The starting design is a 68-residue minibinder that lays two helices across its target, methylmalonyl-CoA epimerase from Candidatus Calescamantes bacterium.

Target sequence: MTAGFLPFSEHIGVAVNNLEEAEKKFEEVLGVKPSGRHRVETEGLTASFIWIGSTRIELLEPFSNDSAVKSFLEKRGEGIHHIAVQVDDFDRKLEELKNKGYRIIGPRIGATGKRVFFIHPKDFLGILLEIVEKGYREKTFEE

Starting sequence: MDEELFEGLSEEDRREARRLYENYREEARELAEEAKKYDDGDDDDFLDTLAVAMRVNVDAEIEEIRRR

Modelled complex:
């Protein structure tokens, strides 16, 4: 990395009506294939993961009428559900955004063991933005 | 426990995946409680969107373990 403060895209969740059709579009346009599908029963959706360089695309198709992704699609159509971005200066970014009045949840330990915080979609173009701490040395559960 | 989530993992990888899942459950619960401070009745999509994002995050990490 040339400058330790440049943000990096970690993953992008995209709500889709039909997973097979969406996967075909990625293959036709970009020549990339999904690495796998995962059925997420508690959220009533199937996720398909596609890597574009170091960024993971997460295609989210609901299979249940109770799925939050189904509601998303009904209200907003297909589109970006959430974006996760790694930043180098996590604490400074968090404090700066709090001072500017963004609606923030966290910080807490995310799935990779790195700290995360979330910006409310109404404060970021209708998109749930997840800010992830980049390059943090291993955090143990004592923190 | 969602046994499908751990399908196909060695015993060692399964132990790691269970630790990730248990951490996700605790952190997701705390974040959801905190998110309620922004629940104004007109936009409960936030809590639902957050829940999806956090669960897909841990599923993605466990899939990375499976691919190793």
């Amino acid at each position: 990395m040339t400058a330790g403060f440049l943000p990096f895209s970690e993953h992008i969740g995209v709500a889709v009506n039909n997973l097979e059709e969406a996967e075909k579009k990625f293959e036709e346009v970009l020549g990339v294939k999904p690495s796998g599908r995962h059925r997420v029963e508690t959220e009533g959706l199937t996720a398909s993961f596609i890597w574009i360089g170091s960024t993971r695309i997460e295609l989210l198709e609901p299979f249940s009428n109770d799925s939050a992704v189904k509601s998303f699609l009904e209200k907003r159509g297909e589109g970006i559900h959430h974006i996760a971005v790694q930043v180098d200066d996590f604490d400074r970014k968090l404090e700066e955004l709090k001072n500017k009045g963004y609606r923030i949840i966290g910080p807490r330990i995310g799935a990779t063991g790195k700290r995360v915080f979330f910006i409310h979609p109404k404060d970021f173009l209708g998109i749930l933005l997840e800010i992830v701490e980049k390059g943090y040395r291993e955090k143990t559960f004592e923190e | 426990m969602d046994e499908e989530l751990f399908e196909g993992l060695s015993e060692e990888d399964r132990r790691e995946a269970r630790r990730l899942y248990e951490n996700y459950r605790e952190e997701a619960r705390e974040l959801a409680e905190e998110a309620k401070k922004y629940d104004d009745g007109d936009d409960d999509d936030f809590l639902d969107t957050l829940a999806v994002a956090m669960r897909v995050n841990v599923d993605a990490e466990i899939e990375e373990i499976r691919r190793r």

Every structure and outcome here is a computed prediction, with no binding measurement behind it.

The binder's first helix runs along target residues Arg103 to Ile109. Its second crosses a surface that mixes nonpolar target residues, including Phe49, Phe118 and Leu128, with polar ones such as His81 and His82. Each candidate is made from the best design so far, called the reference, and compared with it. The starting design is the first reference.

## Candidate 1: K37P

Binder Lys37, in the first helix, only grazes target Ile104 and Ile105. What does K37P do?

It ranks lower. Pro37 makes no lasting contact, and neighbouring binder Tyr38 loses its packing and backbone hydrogen bond with target Ile104. Proline probably distorts the turn that positions the tyrosine.

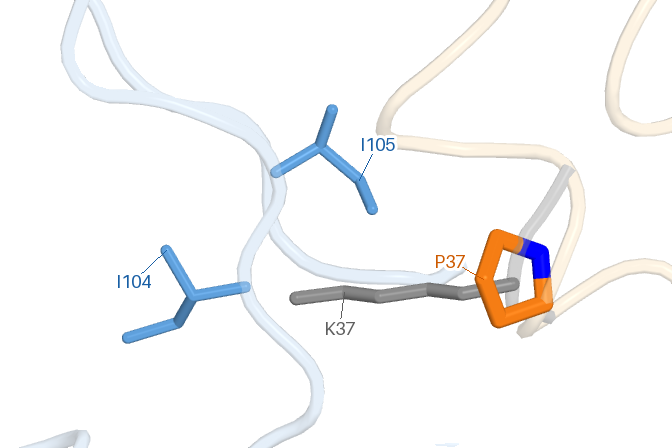
K37P beside target Ile104 and Ile105, with the old side chain gray, the new one orange and target residues blue. The close-ups each come from a single predicted structure, whose polar contacts are dashed; some don't hold up in repeat predictions, and the text doesn't count them.

## Candidate 2: D48L

Binder Asp48, early in the second helix, rests against target Ala68. How does D48L fare?

It is predicted to bind far more weakly. No reliable pose emerges, so contacts cannot explain why. This site may prefer a polar side chain open to water.

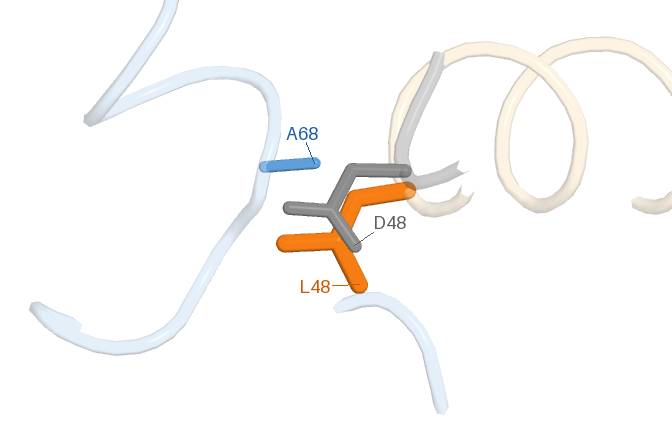
D48L near target Ala68.

## Candidate 3: D45Y/A51H

In the binder's second helix, Asp45 forms salt bridges with target Lys75 and Arg76, while Ala51 brushes target Glu43. What follows from D45Y/A51H?

The pair is inferior by the score. Tyr45 meets target Phe72, Arg76 and Pro121 and hydrogen-bonds to the target's Gly126 backbone; His51 remains peripheral. The new contacts may not repay the lost charge pairing, though neither mutation is tested alone.

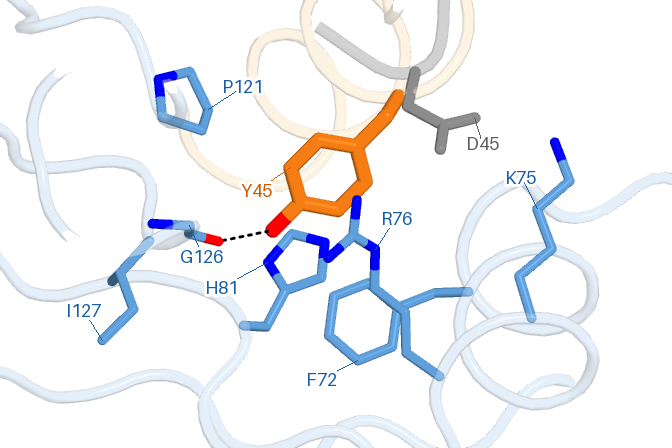
D45Y among target Phe72, Lys75, Arg76, Pro121 and Gly126.

## Candidate 4: R55P/E64A

Binder Arg55 touches target Val40 and Glu43 and hydrogen-bonds to target Thr42. Binder Glu64 skims target Trp51. Where does R55P/E64A rank?

It ranks much lower, and its placement is uncertain. Proline in the middle of the second helix is the likelier cause, since it interrupts backbone hydrogen bonding, but the effects are not separated.

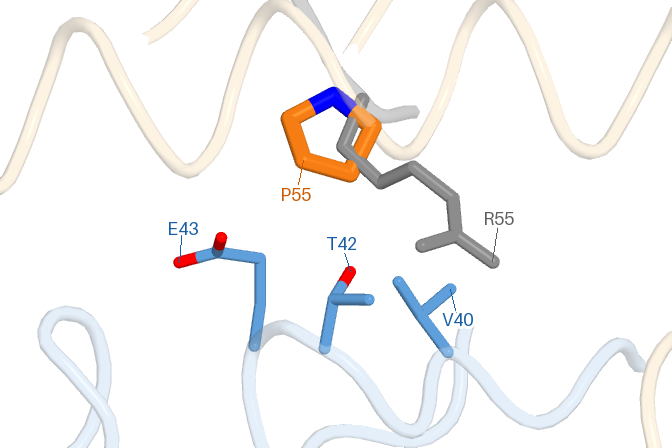
R55P beside target Val40, Thr42 and Glu43.

## Candidate 5: L50E

Binder Leu50, in the second helix, lies against target Phe118. What is the effect of L50E?

The mutation is predicted to weaken binding greatly, leaving no dependable pose. Burying a charge against a nonpolar patch is probably too costly.

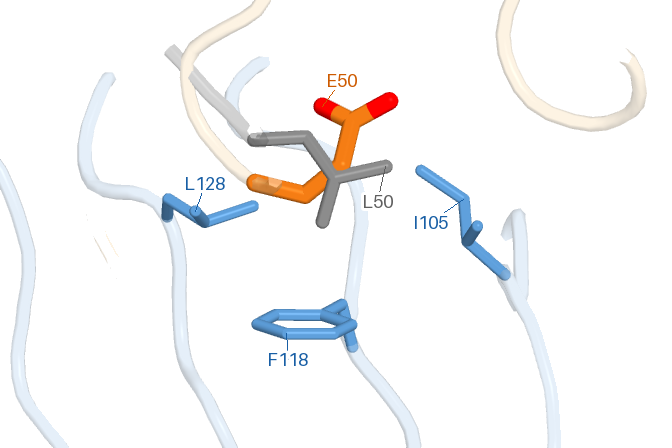
L50E with target Ile105, Phe118 and Leu128.

## Candidate 6: Y38E/N57H

Binder Tyr38 nestles among target Arg103, Ile104, Ile105 and His120, bonding to the Ile104 backbone. Binder Asn57 hydrogen-bonds to target His11 and Glu130. How does Y38E/N57H compare?

It is far inferior by the score and cannot be placed reliably. Losing the tyrosine's broad contact is a plausible cause, although the histidine could also contribute.

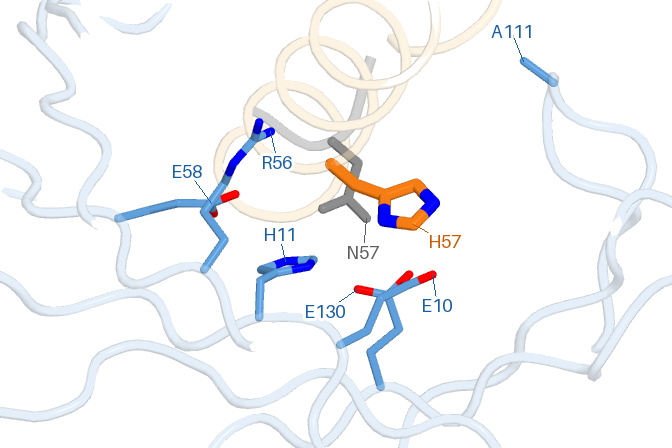
N57H near target His11, Arg56, Glu58 and Glu130.

## Candidate 7: A35S/N57H

Binder Ala35, in the first helix, touches target Ile105, and binder Asn57 bonds to target His11 and Glu130. What happens with A35S/N57H?

Predicted binding is much weaker. Ser35 still meets target Ile105, while His57 bonds to target Glu130 and touches target Val132. The pose shifts, however, and binder Glu27 and Glu30 stop packing against target Arg108. Both candidates containing N57H fall far, which casts suspicion on it without isolating it.

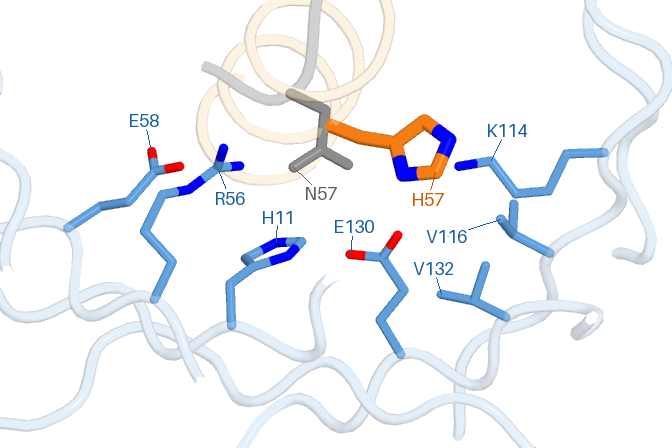
N57H near target His11, Glu130 and Val132.

## Candidate 8: A35I

Binder Ala35 offers target Ile105 just a methyl group. What does the larger side chain of A35I do?

The candidate ranks far lower, with no trustworthy pose. A branched isoleucine probably cannot fit where the helix approaches the target so closely.

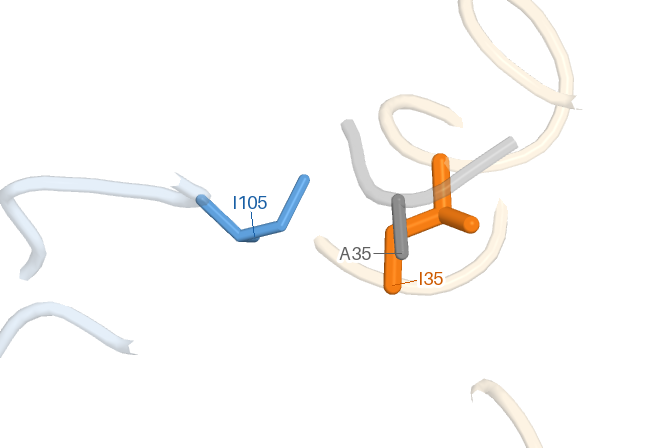
A35I beside target Ile105.

## Candidate 9: L31Y/A51V

Binder Leu31, in the first helix, contacts target Ile105, Arg108 and Phe118; binder Ala51 hardly reaches target Glu43. How does L31Y/A51V fare?

It is predicted to bind more weakly. Tyr31 keeps those partners and bonds to the target's Val116 backbone, while Val51 stays marginal. Yet binder Glu27 loses its salt bridge to target Arg108, and binder Ala35 leaves target Ile105. The ring may push the helix away, though the valine's share is unknown.

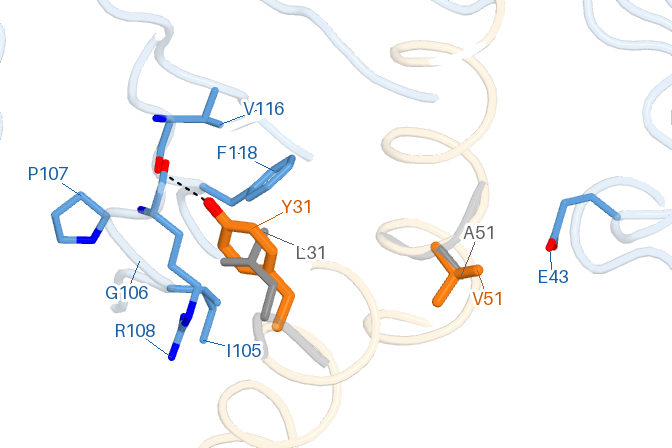
L31Y/A51V with target Glu43, Ile105, Arg108, Val116 and Phe118.

## Candidate 10: A32L

Binder Ala32, in the first helix, has no consistent contact with the target. What comes of A32L?

It ranks higher and becomes the reference. Leu32 also stays off the target, but binder Leu50 gains target Leu128 as binder Phe46 loses it, and binder Met54 reaches target Phe118. The leucine may adjust how the two helices pack together.

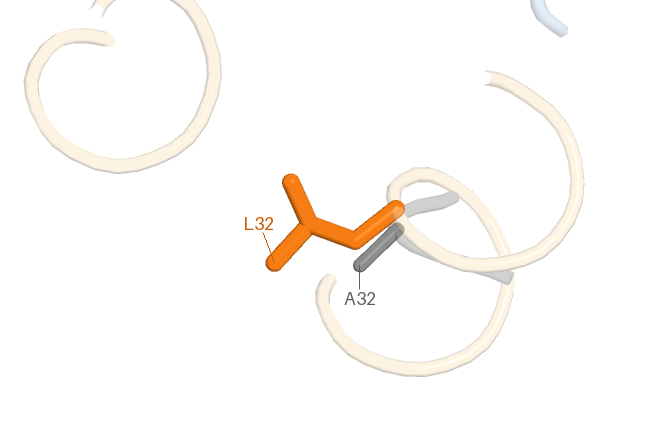
A32L, with no target residue close enough to draw.

## Candidate 11: E63L

Binder Glu63, late in the second helix, leans on target Phe49. What does E63L change?

The mutation is predicted to strengthen binding and joins A32L in the reference. Leu63 touches both His38 and Phe49 of the target, whose rings probably suit a nonpolar neighbour. Elsewhere, binder Leu20 reaches target Thr112 and binder Asn23 bonds to the target's Ala111 backbone, although binder Asn57 loses its bonds to target His11 and Glu130.

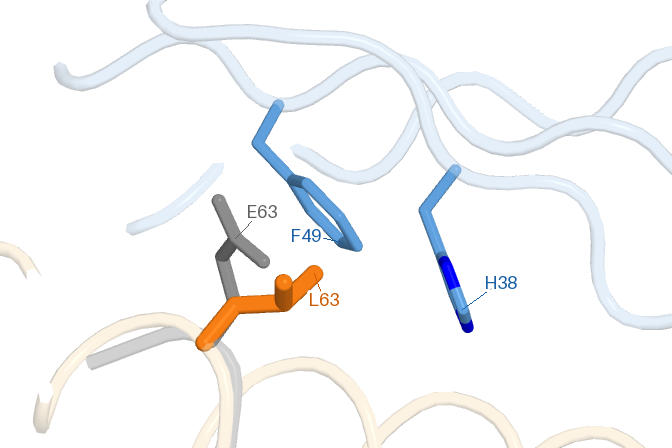
E63L beside target His38 and Phe49.

## Candidate 12: E27L

Binder Glu27, in the first helix, lies along target Arg108 and Ile109 and forms a salt bridge with the arginine. Where does E27L rank?

It is about level with the reference, which stays. Leu27 contacts target Arg108 and Gly110, so nonpolar packing may offset the missing salt bridge.

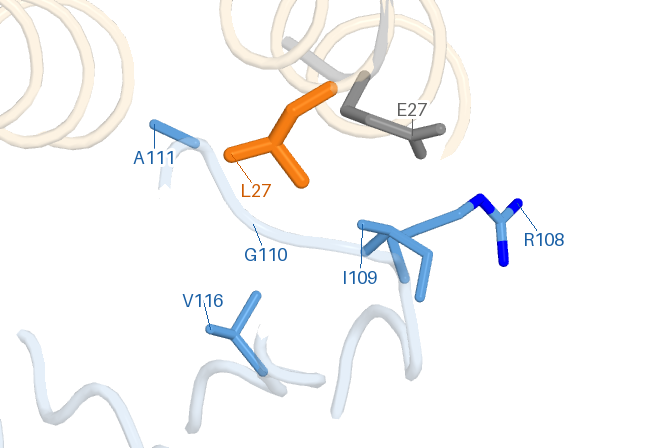
E27L with target Arg108, Ile109 and Gly110.

## Candidate 13: A53L

Binder Ala53, midway along the second helix, sits against target His82. What is the result of A53L?

It is inferior by the score. Leu53 adds target Phe118, Leu128 and Glu130, but binder Leu20 and Asn23 lose hold of target Thr112 and Ala111. Extra bulk at the centre seems to displace the edge.

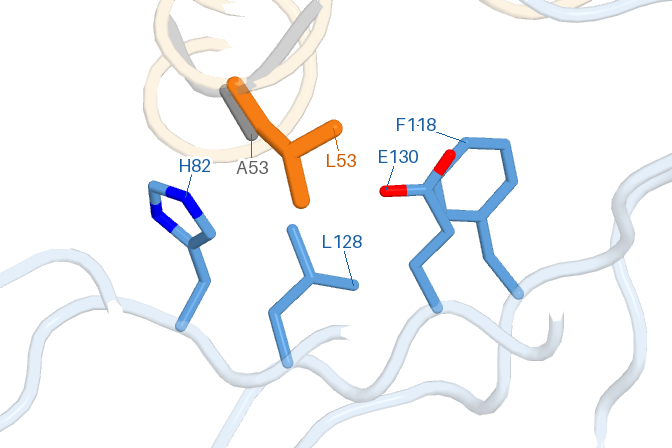
A53L among target His82, Phe118, Leu128 and Glu130.

## Candidate 14: L50Y

Binder Leu50 now touches target Phe118 and Leu128. How does L50Y compare?

It is predicted to bind more weakly. Tyr50 keeps both partners and adds target Ile105, but binder Tyr38 parts from target His120. The ring may crowd a space better sized for leucine.

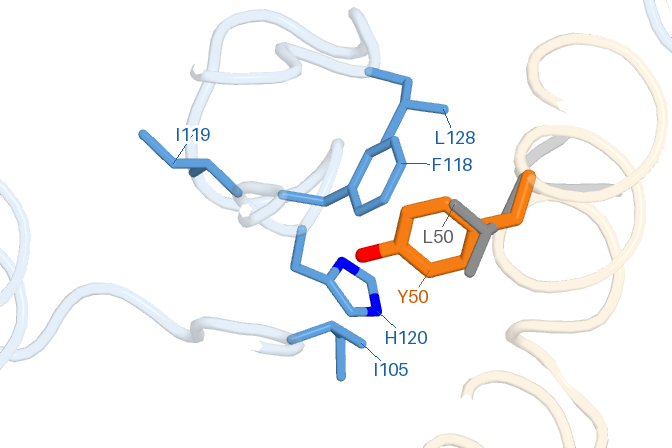
L50Y with target Ile105, Phe118, His120 and Leu128.

## Candidate 15: N23H

Binder Asn23, in the first helix, touches target Ala111 and hydrogen-bonds to its backbone. What does N23H do?

The candidate ranks lower. His23 loses the bond and merely brushes target Ile109, while binder Leu20 leaves target Thr112. The ring probably cannot reproduce the amide's geometry.

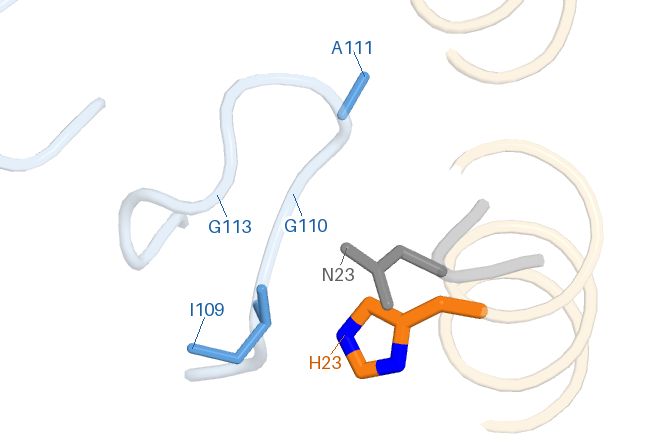
N23H near target Ile109, Gly110 and Ala111.

## Candidate 16: L31K/D44Q

Binder Leu31 meets target Ile105, Arg108 and Phe118, whereas Asp44, in the binder's connecting loop, has no regular target partner. What follows from L31K/D44Q?

Together they are predicted to weaken binding. Lys31 retains those contacts and bonds to the target's Val116 backbone, Gln44 stays unengaged, and binder Leu20 loses target Thr112. Lysine's length or its charge near target Arg108 may be unfavorable, but the mutations cannot be judged separately.

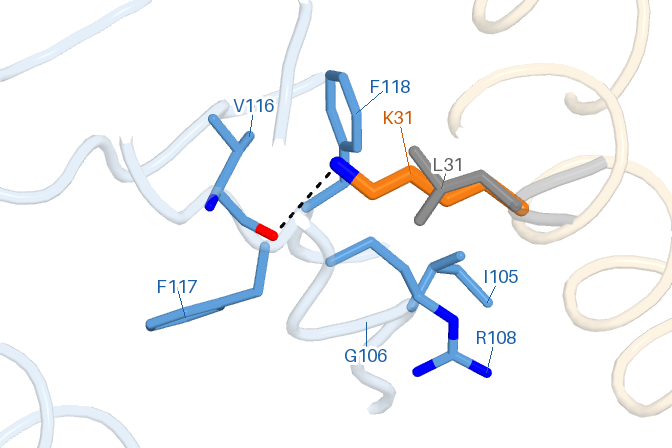
L31K with target Ile105, Arg108, Val116 and Phe118.

## Candidate 17: E30T/L50W

Binder Glu30 rests on target Arg108, and binder Leu50 on target Phe118 and Leu128. How does E30T/L50W fare?

It ranks lower. Thr30 hydrogen-bonds to the arginine and Trp50 keeps the leucine's partners, but binder Tyr38 again loses target His120. The resemblance to L50Y suggests crowding, without excluding a cost from E30T.

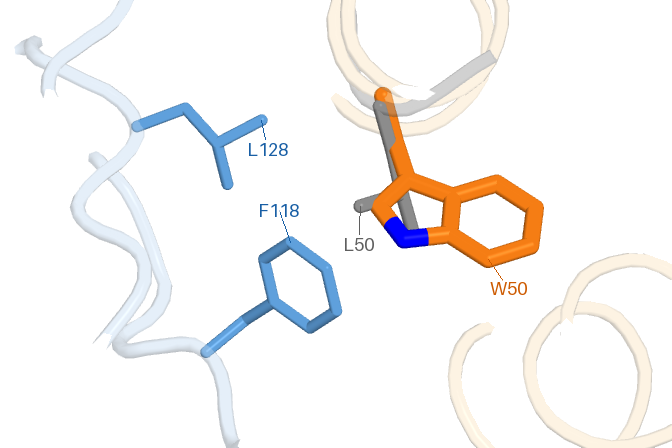
L50W beside target Phe118 and Leu128.

## Candidate 18: E27L/L31S

Binder Glu27 pairs with target Arg108 and touches target Ile109; binder Leu31 contacts target Ile105, Arg108 and Phe118. What happens with E27L/L31S?

The pair is superior by the score, and both mutations enter the reference. Leu27 meets target Arg108 and Gly110, Ser31 only skims the old partners, and binder Glu34 gains packing against target Arg108. Since E27L alone is neutral, the gain points to L31S, by itself or in combination. A smaller side chain may let the arginine settle against the helix.

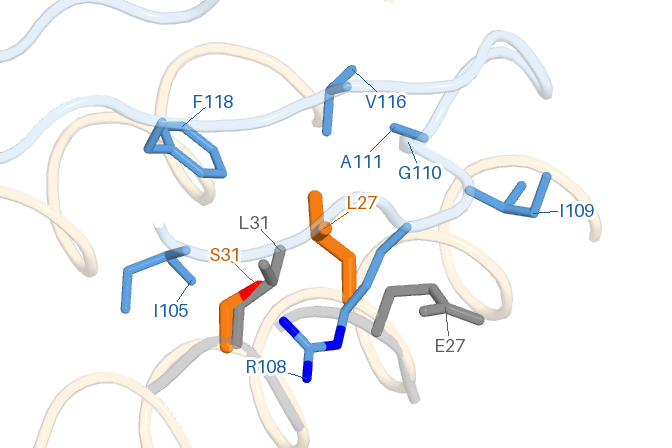
E27L/L31S with target Ile105, Arg108, Gly110 and Phe118.

## Candidate 19: D2E/E30D

Asp2, in the binder's opening loop, grazes target His38 and Arg39, while binder Glu30 forms a salt bridge with target Arg108. Where does D2E/E30D rank?

Its rank is essentially unchanged, so the reference stays. Glu2 has no stable contact, and Asp30 touches the arginine without the salt bridge, which therefore appears dispensable.

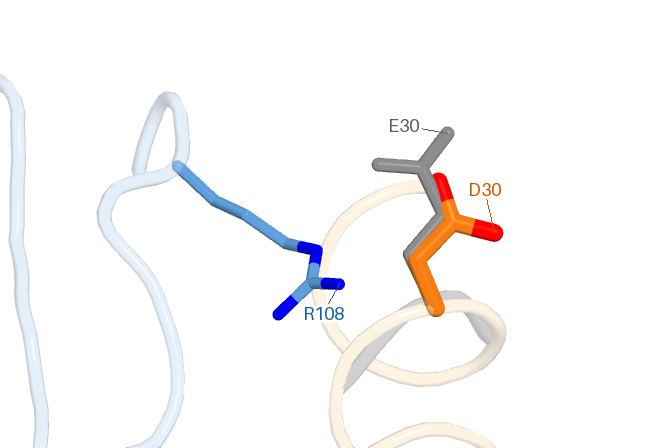
E30D beside target Arg108.

## What this target wants

The best design carries E27L/L31S/A32L/E63L. It ranks far higher than the start, and its interface is predicted with confidence.

Final sequence: MDEELFEGLSEEDRREARRLYENYRELARESLEEAKKYDDGDDDDFLDTLAVAMRVNVDAEILEIRRR

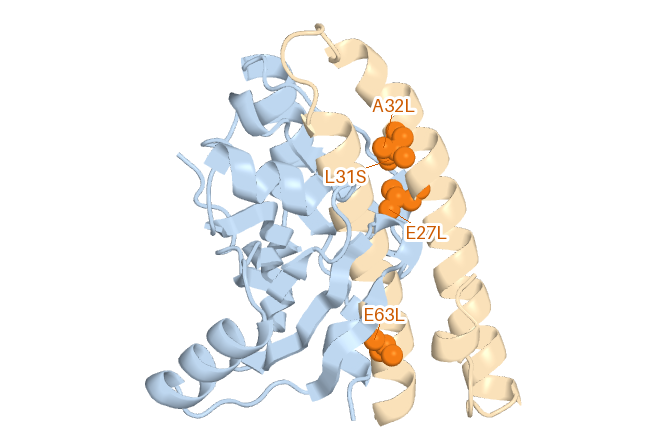
The final complex, with the target pale blue, the binder pale orange and side chains that differ from the start as orange spheres.

The predictions favor a nonpolar core of modest bulk. Binder Tyr38 and Phe46 cover target Ile105 and His120, and binder Leu50 covers target Phe118 and Leu128. Alanine is favored at binder positions 35 and 53, and the small Ser31 is favored alongside Leu27. Leucine suits binder position 63, against target His38 and Phe49, and position 32, where it seems to act indirectly.

Around this core, the predictions favor keeping polar binder residues: Asn23 for the backbone of target Ala111, Asp48 beside target Ala68 and, less certainly, Asp45 near target Lys75 and Asn57 near target His11. They disfavor proline in the binder's helices, a negative charge or large ring at position 50, bulk at 35 or 53, and probably long side chains at 31. Extra local contacts count for little when they disturb the fit elsewhere.